Q: What chemical problem does this site pose for a nanobody?

A: The target is a plant O-methyltransferase dimerisation domain-containing protein from Okeania. The site combines an acidic, polar loop, a helix face of mostly short side chains, and a neighbouring strand. A binder has to satisfy exposed polar groups while finding enough surface to pack against. Every structure and outcome here is a computed prediction, untested by experiment.

Q: Here are the sequences, each numbered sequentially rather than by an antibody scheme.

Target: MPSPTTLLEAIRGYRISQCIYIAAKLGIADLLKDGEQHSDALASATNTNKDAIYRLLRALASVGIFAETQPHYFQLTPLAAYLQSDVPNCSIKLIQSVT

Starting nanobody: QVQLVESGGGLVQAGGSLRLSCTASGRTSSISSMAWFRQAPGKEREFLATVMWSNGKAYYMDSVKGRFTISRDKGKNTVYLQMDSLKPEDTAVYYCTAPMRGYPGGTYWGQGTQVTVSS

A model of the two together, with the target as the first chain:
Amino acid sequence: MPSPTTLLEAIRGYRISQCIYIAAKLGIADLLKDGEQHSDALASATNTNKDAIYRLLRALASVGIFAETQPHYFQLTPLAAYLQSDVPNCSIKLIQSVT
Amino acid sequence: QVQLVESGGGLVQAGGSLRLSCTASGRTSSISSMAWFRQAPGKEREFLATVMWSNGKAYYMDSVKGRFTISRDKGKNTVYLQMDSLKPEDTAVYYCTAPMRGYPGGTYWGQGTQVTVSS
């Protein structure tokens, strides 16, 4: 039987995977590929609610895909940007491909 | 380093139009997008619109969609904000911005240009 901690980790992993899927469907990685953007700009570009997009961006920042460099400013992390540029089949390319 | 200089602000009657310009200088080959923000007295800076440098795609906040148009001229390293149907609520200092490359990132800001809309 998995421990309560292992079950909670599996539930959290599912929710993060949902956030990755949504971000990929919205094309957020393309919008961030060349530098930081304000979350309101991302909401406008994706035609989404600005509070919902901010929560999504914060969730993906918690796992290192994005970074909140200042309040409401997000960019790809160096690792995520490096993997997108130099390594096929990275997590960023998976996000971009789910459209 | 990139320097941004706004121009075209001024006093205008409600219902009028203004066109703001922002010219970038310095290491402009790194510019990937440019944006407009504004700040009214006693309020926080507010995002208005952005334009992507490579393809010219533009995105707008709902509060200005249909009234404001952002565009760019790559040959002049210039972004524009055409503001139509101006309201007194549009009175603010208008700033153009461009993202810095690198990590941690940042944002270049112009000095701002004042727009005043009288009723």

How do they meet?

A: The binder's Phe47 and Tyr59 lie against the target helix around Ala41, Ser44 and Ala45, and its Phe37 meets target His38. CDR1 touches target Asp34 and Gln37. CDR3 runs from the acidic loop to the strand at target Gln75, with its Arg101 forming a salt bridge to Asp34. This is the first working design, the best so far, on which each mutant is built and against which it is judged.

Q: Is T107K, in CDR3, a predicted upgrade for binding?

A: No, it is a predicted downgrade. Binder Thr107 hydrogen-bonds to target Glu36. Lysine might seem a natural partner for that acid, but the mutant has no reliable pose. A short hydroxyl side chain may fit here better than a long, flexible charge.

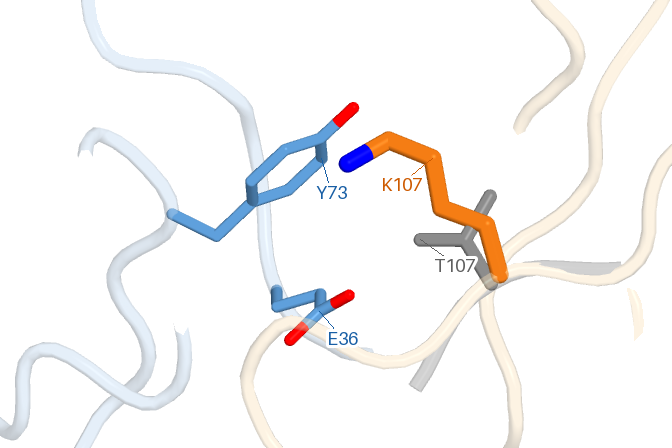
T107K is overlaid on the earlier pose near target Glu36 and Tyr73, with the old side chain gray, the new one orange and target residues blue. These views use one predicted model apiece and draw its polar contacts as dashes; only those that persist from model to model count as bonds in the text.

Q: Does Y59N, in CDR2, retain, exceed or fall short of the working design's predicted binding?

A: It exceeds it in the model and becomes the working design. Asparagine packs on target Ser44 and Ala45 as tyrosine does, while binder Tyr60 loses its backbone hydrogen bond to Ser44. The contacts alone do not explain the gain, though a compact polar group may sit more easily against this helix than a ring.

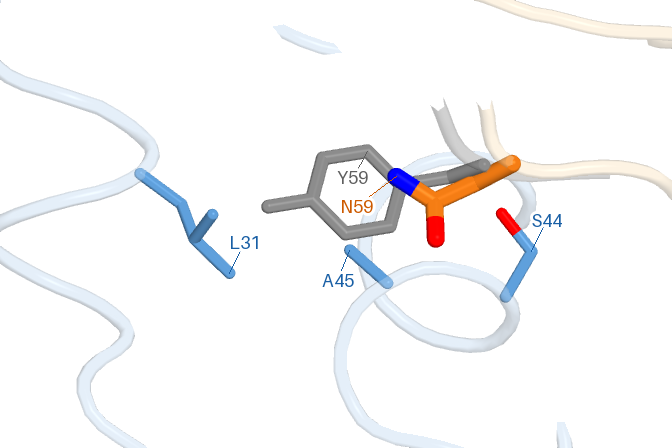
Y59N is shown with target Leu31, Ser44 and Ala45.

Q: Is the mutant with G102T and G106R, both in CDR3, expected to bind less well?

A: Yes, it is predicted to bind far less well. In the working design, the backbone of Gly102 hydrogen-bonds to target Gln75, and Gly106 grazes target Glu36. The mutant cannot be placed with confidence. Glycine permits turns that other residues resist, so the loop may be strained, but neither substitution can be singled out.

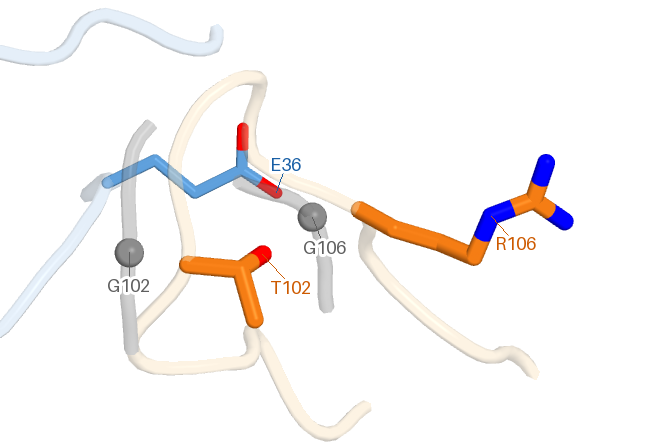
G102T and G106R are shown with target Glu36.

Q: Is S32T in CDR1, together with G105S in CDR3, worth pursuing for binding?

A: No, predicted binding is much worse. Thr32 packs on target Asp34 just as serine does. Ser105 keeps glycine's backbone hydrogen bond to target Gln75 and adds bonds to Gln75 and the backbone of Glu36. Binder Tyr60 also regains its bond to the target helix. These contacts do not account for the loss, and they show that extra hydrogen bonds need not improve a design.

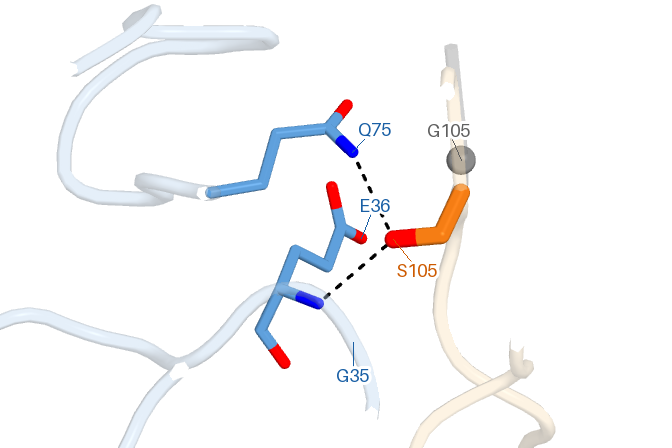
G105S is shown with target Gly35, Glu36 and Gln75.

Q: Is binding preserved, improved or reduced following G105N alone?

A: Predicted binding is sharply reduced. Binder Gly105 offers its backbone to target Gln75, and with asparagine no dependable pose emerges. Both mutants with a side chain here fare badly, suggesting that the position needs glycine's small size or flexibility.

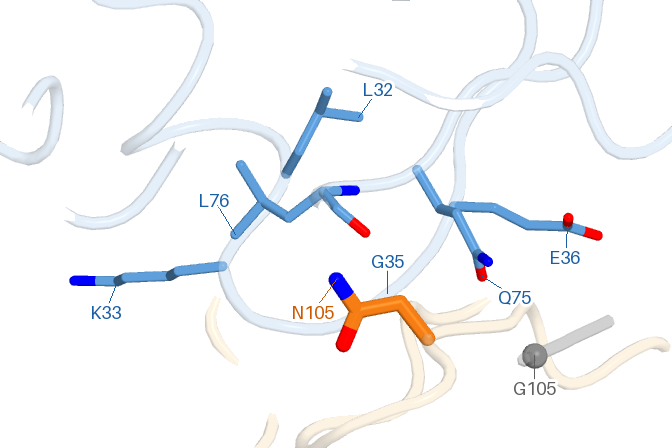
G105N is shown among target residues including Gly35, Glu36, Gln75 and Leu76.

Q: Would N59F be an upgrade on the working design?

A: No, the model makes it a large downgrade. Phenylalanine still packs on target Ser44 and Ala45, and the binder's Tyr60 bond to Ser44 returns. With both tyrosine and phenylalanine trailing asparagine, an aromatic ring seems poorly suited to this spot.

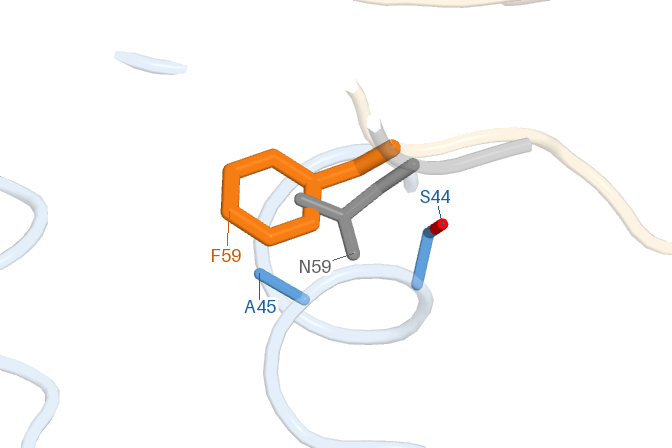
N59F is shown with target Ser44 and Ala45.

Q: Does N59R match, exceed or fall short of the working design?

A: Its predicted binding falls far short. Binder Asn59 rests on target Ser44 and Ala45, whereas the arginine mutant's placement is uncertain. Neither target residue offers a countercharge, and the long side chain may be hard to accommodate.

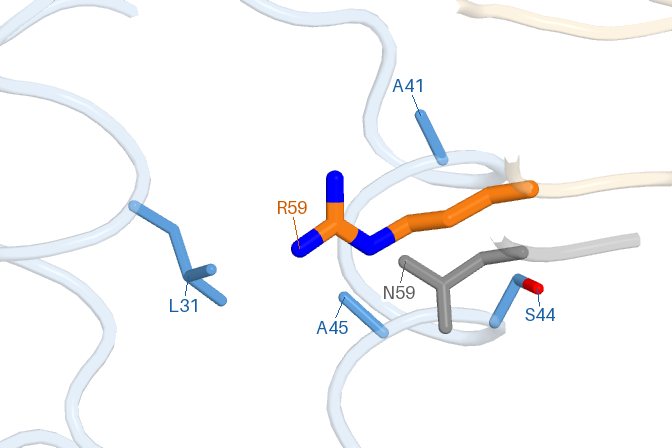
N59R is shown with target Leu31, Ala41, Ser44 and Ala45.

Q: Does the N59P mutant bind less well?

A: Yes, much less well, according to the prediction. No trustworthy pose replaces asparagine's packing on target Ser44 and Ala45. Small size is apparently not enough: proline lacks a polar side chain and a backbone NH, and may distort this part of the binder.

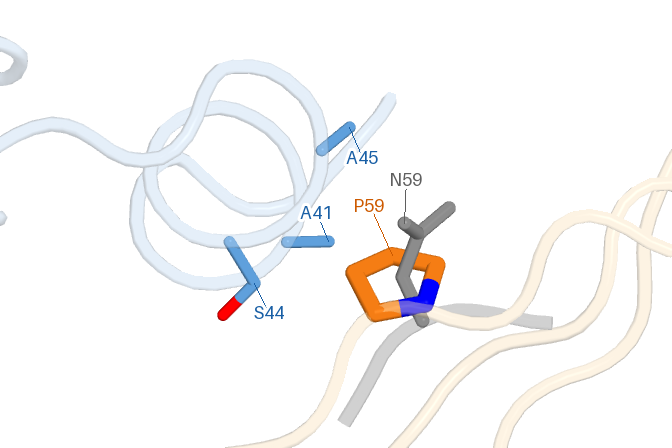
N59P is shown with target Ala41, Ser44 and Ala45.

Q: Is M100R, in CDR3, worth pursuing?

A: No, it is expected to bind worse. Methionine only skims target Asp34 and Gly35, and arginine only skims Gly35 and Glu36, forming no salt bridge. Binder Tyr60 recovers its bond to the helix without rescuing the design. A positive charge merely near the acidic loop seems to earn nothing.

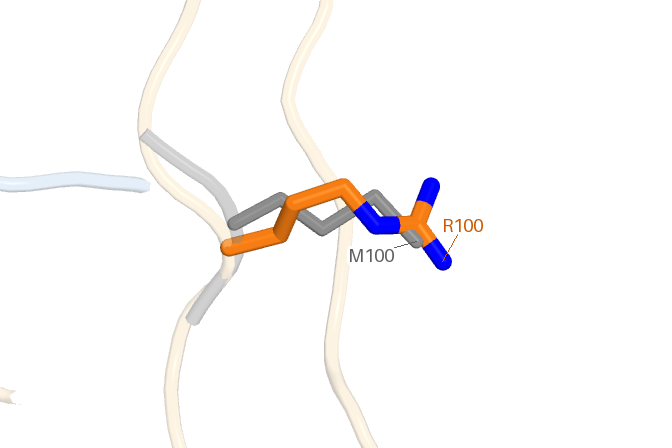
M100R is shown with no target residue close enough to draw.

Q: Does G102L preserve, improve or reduce binding?

A: It greatly reduces predicted binding. The binder's Gly102 bonds to target Gln75 through its backbone, and the leucine mutant has no convincing pose. This substitution stands alone, so it strengthens the inference that this CDR3 position tolerates side chains poorly.

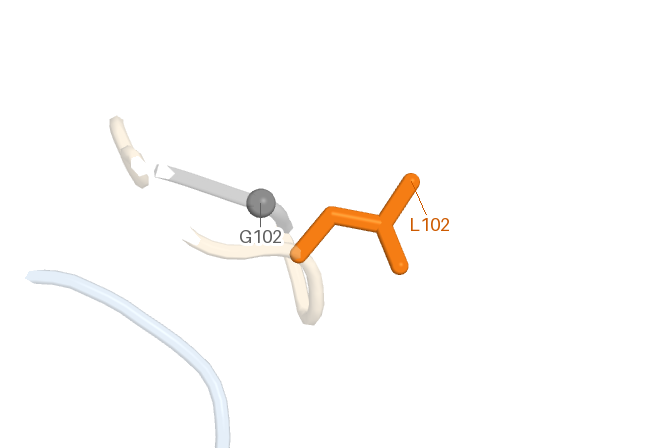
G102L is shown with no target residue within drawing range.

Q: Is S33T in CDR1, combined with P104S in CDR3, an upgrade?

A: No, it is a steep predicted downgrade. In the working design, Ser33 lightly touches target Gln37 and Pro104 lightly touches target Gln75. The mutant's position is unresolved. Such faint contacts explain little, and either substitution could be disturbing loop shape.

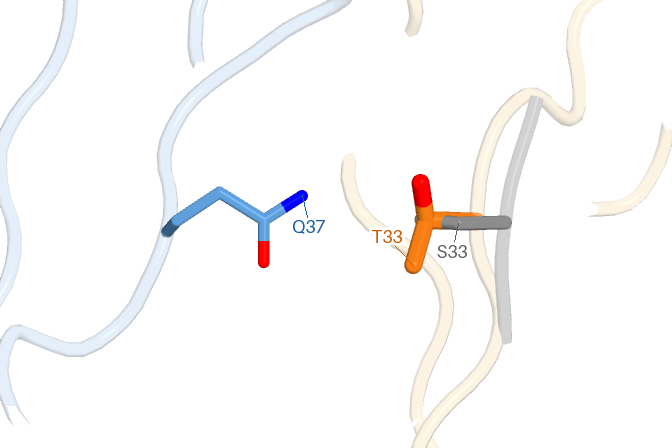
S33T is overlaid on the earlier pose beside target Gln37.

Q: Does T107E retain the working design's binding, exceed it or fall short?

A: It falls far short in the model. Binder Thr107 hydrogen-bonds to target Glu36 through both backbone and side chain, while the glutamate mutant cannot be positioned reliably. Repulsion between the acids is plausible, but lysine also loses here, so threonine's size and hydroxyl probably matter beyond charge.

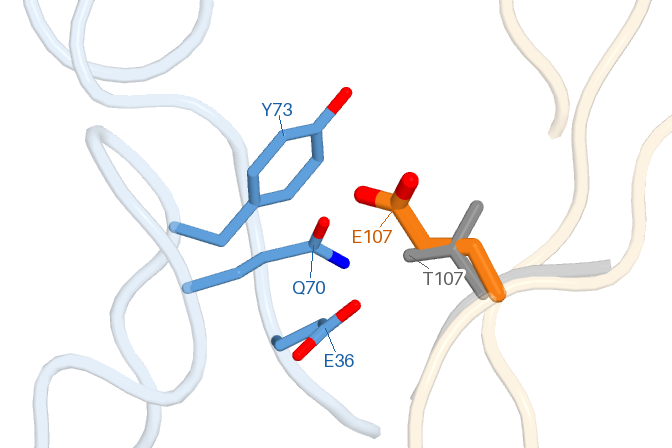
T107E is overlaid on the earlier pose near target Glu36, Gln70 and Tyr73.

Q: Is P104Y expected to bind less well than the working design?

A: Yes, by a wide predicted margin. Binder Pro104 only brushes target Gln75, yet tyrosine leaves the pose in doubt. Both mutants lacking this proline do badly, which suggests that its value lies in shaping CDR3.

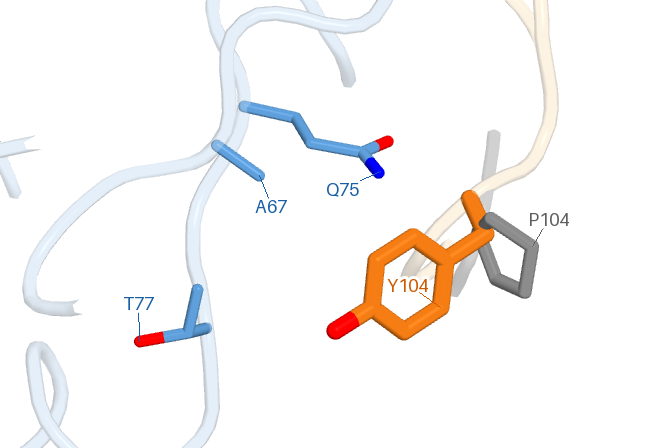
P104Y is shown with target Ala67, Gln75 and Thr77.

Q: Is the pairing of S33E and G102S worth pursuing?

A: No, it is predicted to bind far worse. Binder Ser33 grazes target Gln37 and Gly102 bonds to target Gln75, but the mutant yields no credible arrangement. It both adds an acid near an acidic loop and removes a seemingly sensitive glycine, and the two effects cannot be separated.

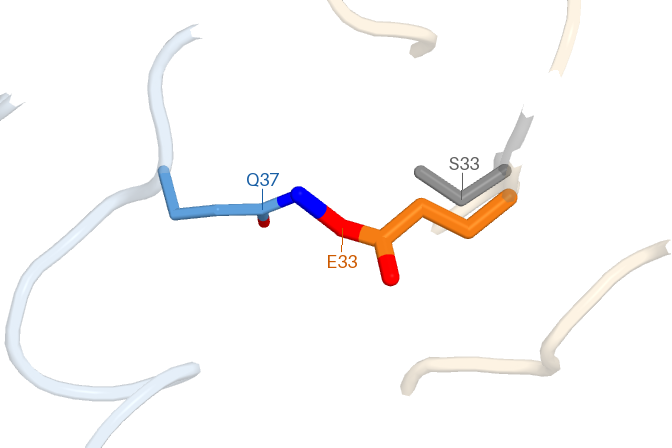
S33E is shown beside target Gln37.

Q: Is binding preserved, improved or reduced following P99N, in CDR3?

A: Predicted binding is improved, and this becomes the working design. Proline packs on target Gly35, whereas asparagine lightly touches Glu36, Gln37 and Tyr73. The binder loses the Arg101 salt bridge to Asp34 and the Gly102 bond to Gln75. In exchange, its Thr50 packs on target Ala41, Tyr103 on Leu76, and Thr107 on Tyr73. Removing proline may let CDR3 settle into a better overall fit.

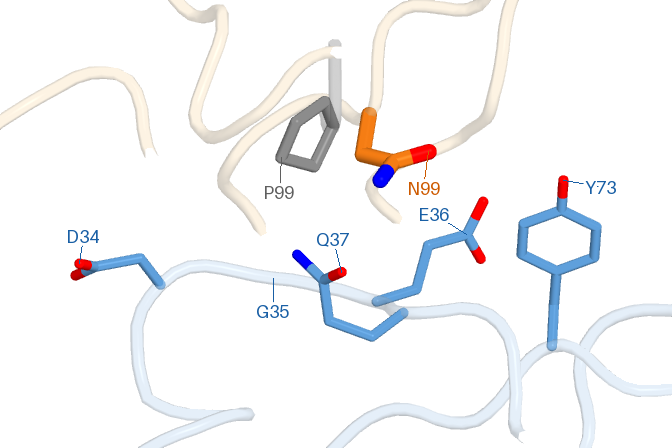
P99N is shown with target Asp34, Gly35, Glu36, Gln37 and Tyr73.

Q: Is G102E an upgrade on this working design?

A: No, it is a downgrade in the prediction. Binder Gly102 now only grazes target Asp34 and Gln75, and glutamate makes no lasting contact, although binder Ser32 gains a hydrogen bond to the Asp34 backbone. Glycine is favored even without its Gln75 bond, which points to a role in loop shape.

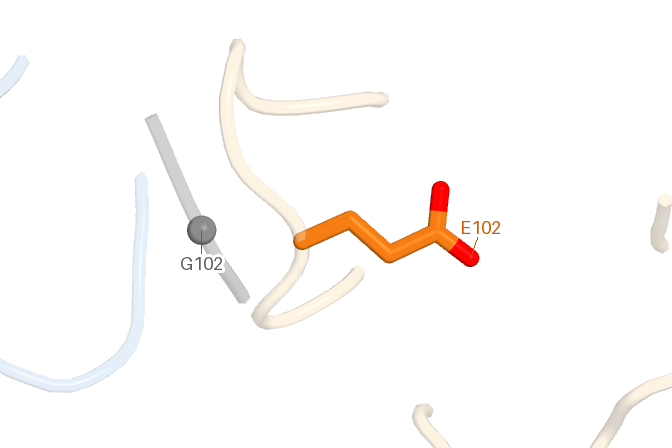
G102E is shown with no target residue near enough to draw.

Q: Does N99T retain, exceed or fall short of the working design's binding?

A: It roughly retains predicted binding, so Asn99 stays. Threonine packs on target Glu36 in place of asparagine's light contacts. Since two small polar residues serve about equally, the earlier gain may owe more to losing proline than to asparagine's amide.

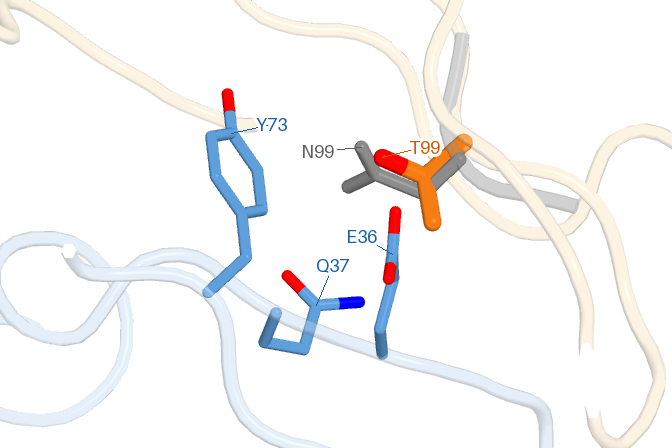
N99T is shown with target Glu36, Gln37 and Tyr73.

Q: Does M52R in CDR2, with Y103M in CDR3, bind less well?

A: No, it is predicted to bind better and becomes the working design. Binder Met52 barely reaches target Gln37, whereas Arg52 forms a salt bridge with Asp34. Met103 keeps tyrosine's packing on target Gln75 and Leu76 but gives up Pro78. Pairing the acid again is an appealing explanation, but neither substitution appears alone, so the credit is shared.

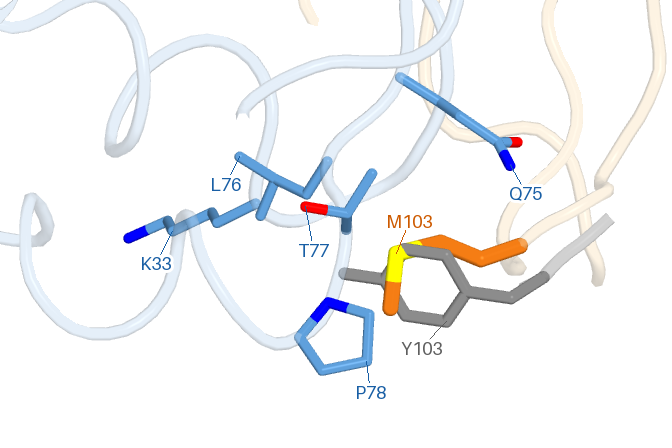
Y103M is shown among target residues including Gln75, Leu76 and Pro78.

Q: Which design is best overall?

A: The one carrying Y59N, P99N, M52R and Y103M. Its predicted binding is far better than the starting nanobody's, though confidence in its interface is only moderate.

Final nanobody: QVQLVESGGGLVQAGGSLRLSCTASGRTSSISSMAWFRQAPGKEREFLATVRWSNGKANYMDSVKGRFTISRDKGKNTVYLQMDSLKPEDTAVYYCTANMRGMPGGTYWGQGTQVTVSS

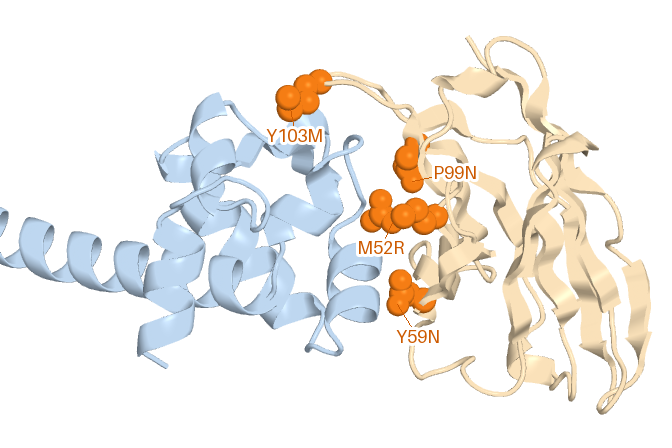
The final complex has the target in pale blue, the binder in pale orange, and side chains that differ from the start as orange spheres.

Q: What does this target want from a binder?

A: Along the target helix, the predictions favor compact, neutral Asn59 against Ser44 and Ala45, over aromatics, arginine or proline. Binder Phe47 and Thr50 cover Ala41, and Phe37 meets His38, though no substitutions probe those three.

At the acidic loop, the favored design pairs Arg52 with target Asp34 and uses short hydroxyl side chains: Ser32 on Asp34, Ser33 bonding to Gln37, and Thr107 bonding to Glu36 while packing on Tyr73. At the strand, it lays hydrophobic Met103 on target Gln75 and Leu76.

Within CDR3, the predictions favor a small polar residue at 99 and keeping Gly102, Pro104 and Gly105. They argue against either charge at 107, arginine at 100, and accepting a substitution just because it adds hydrogen bonds.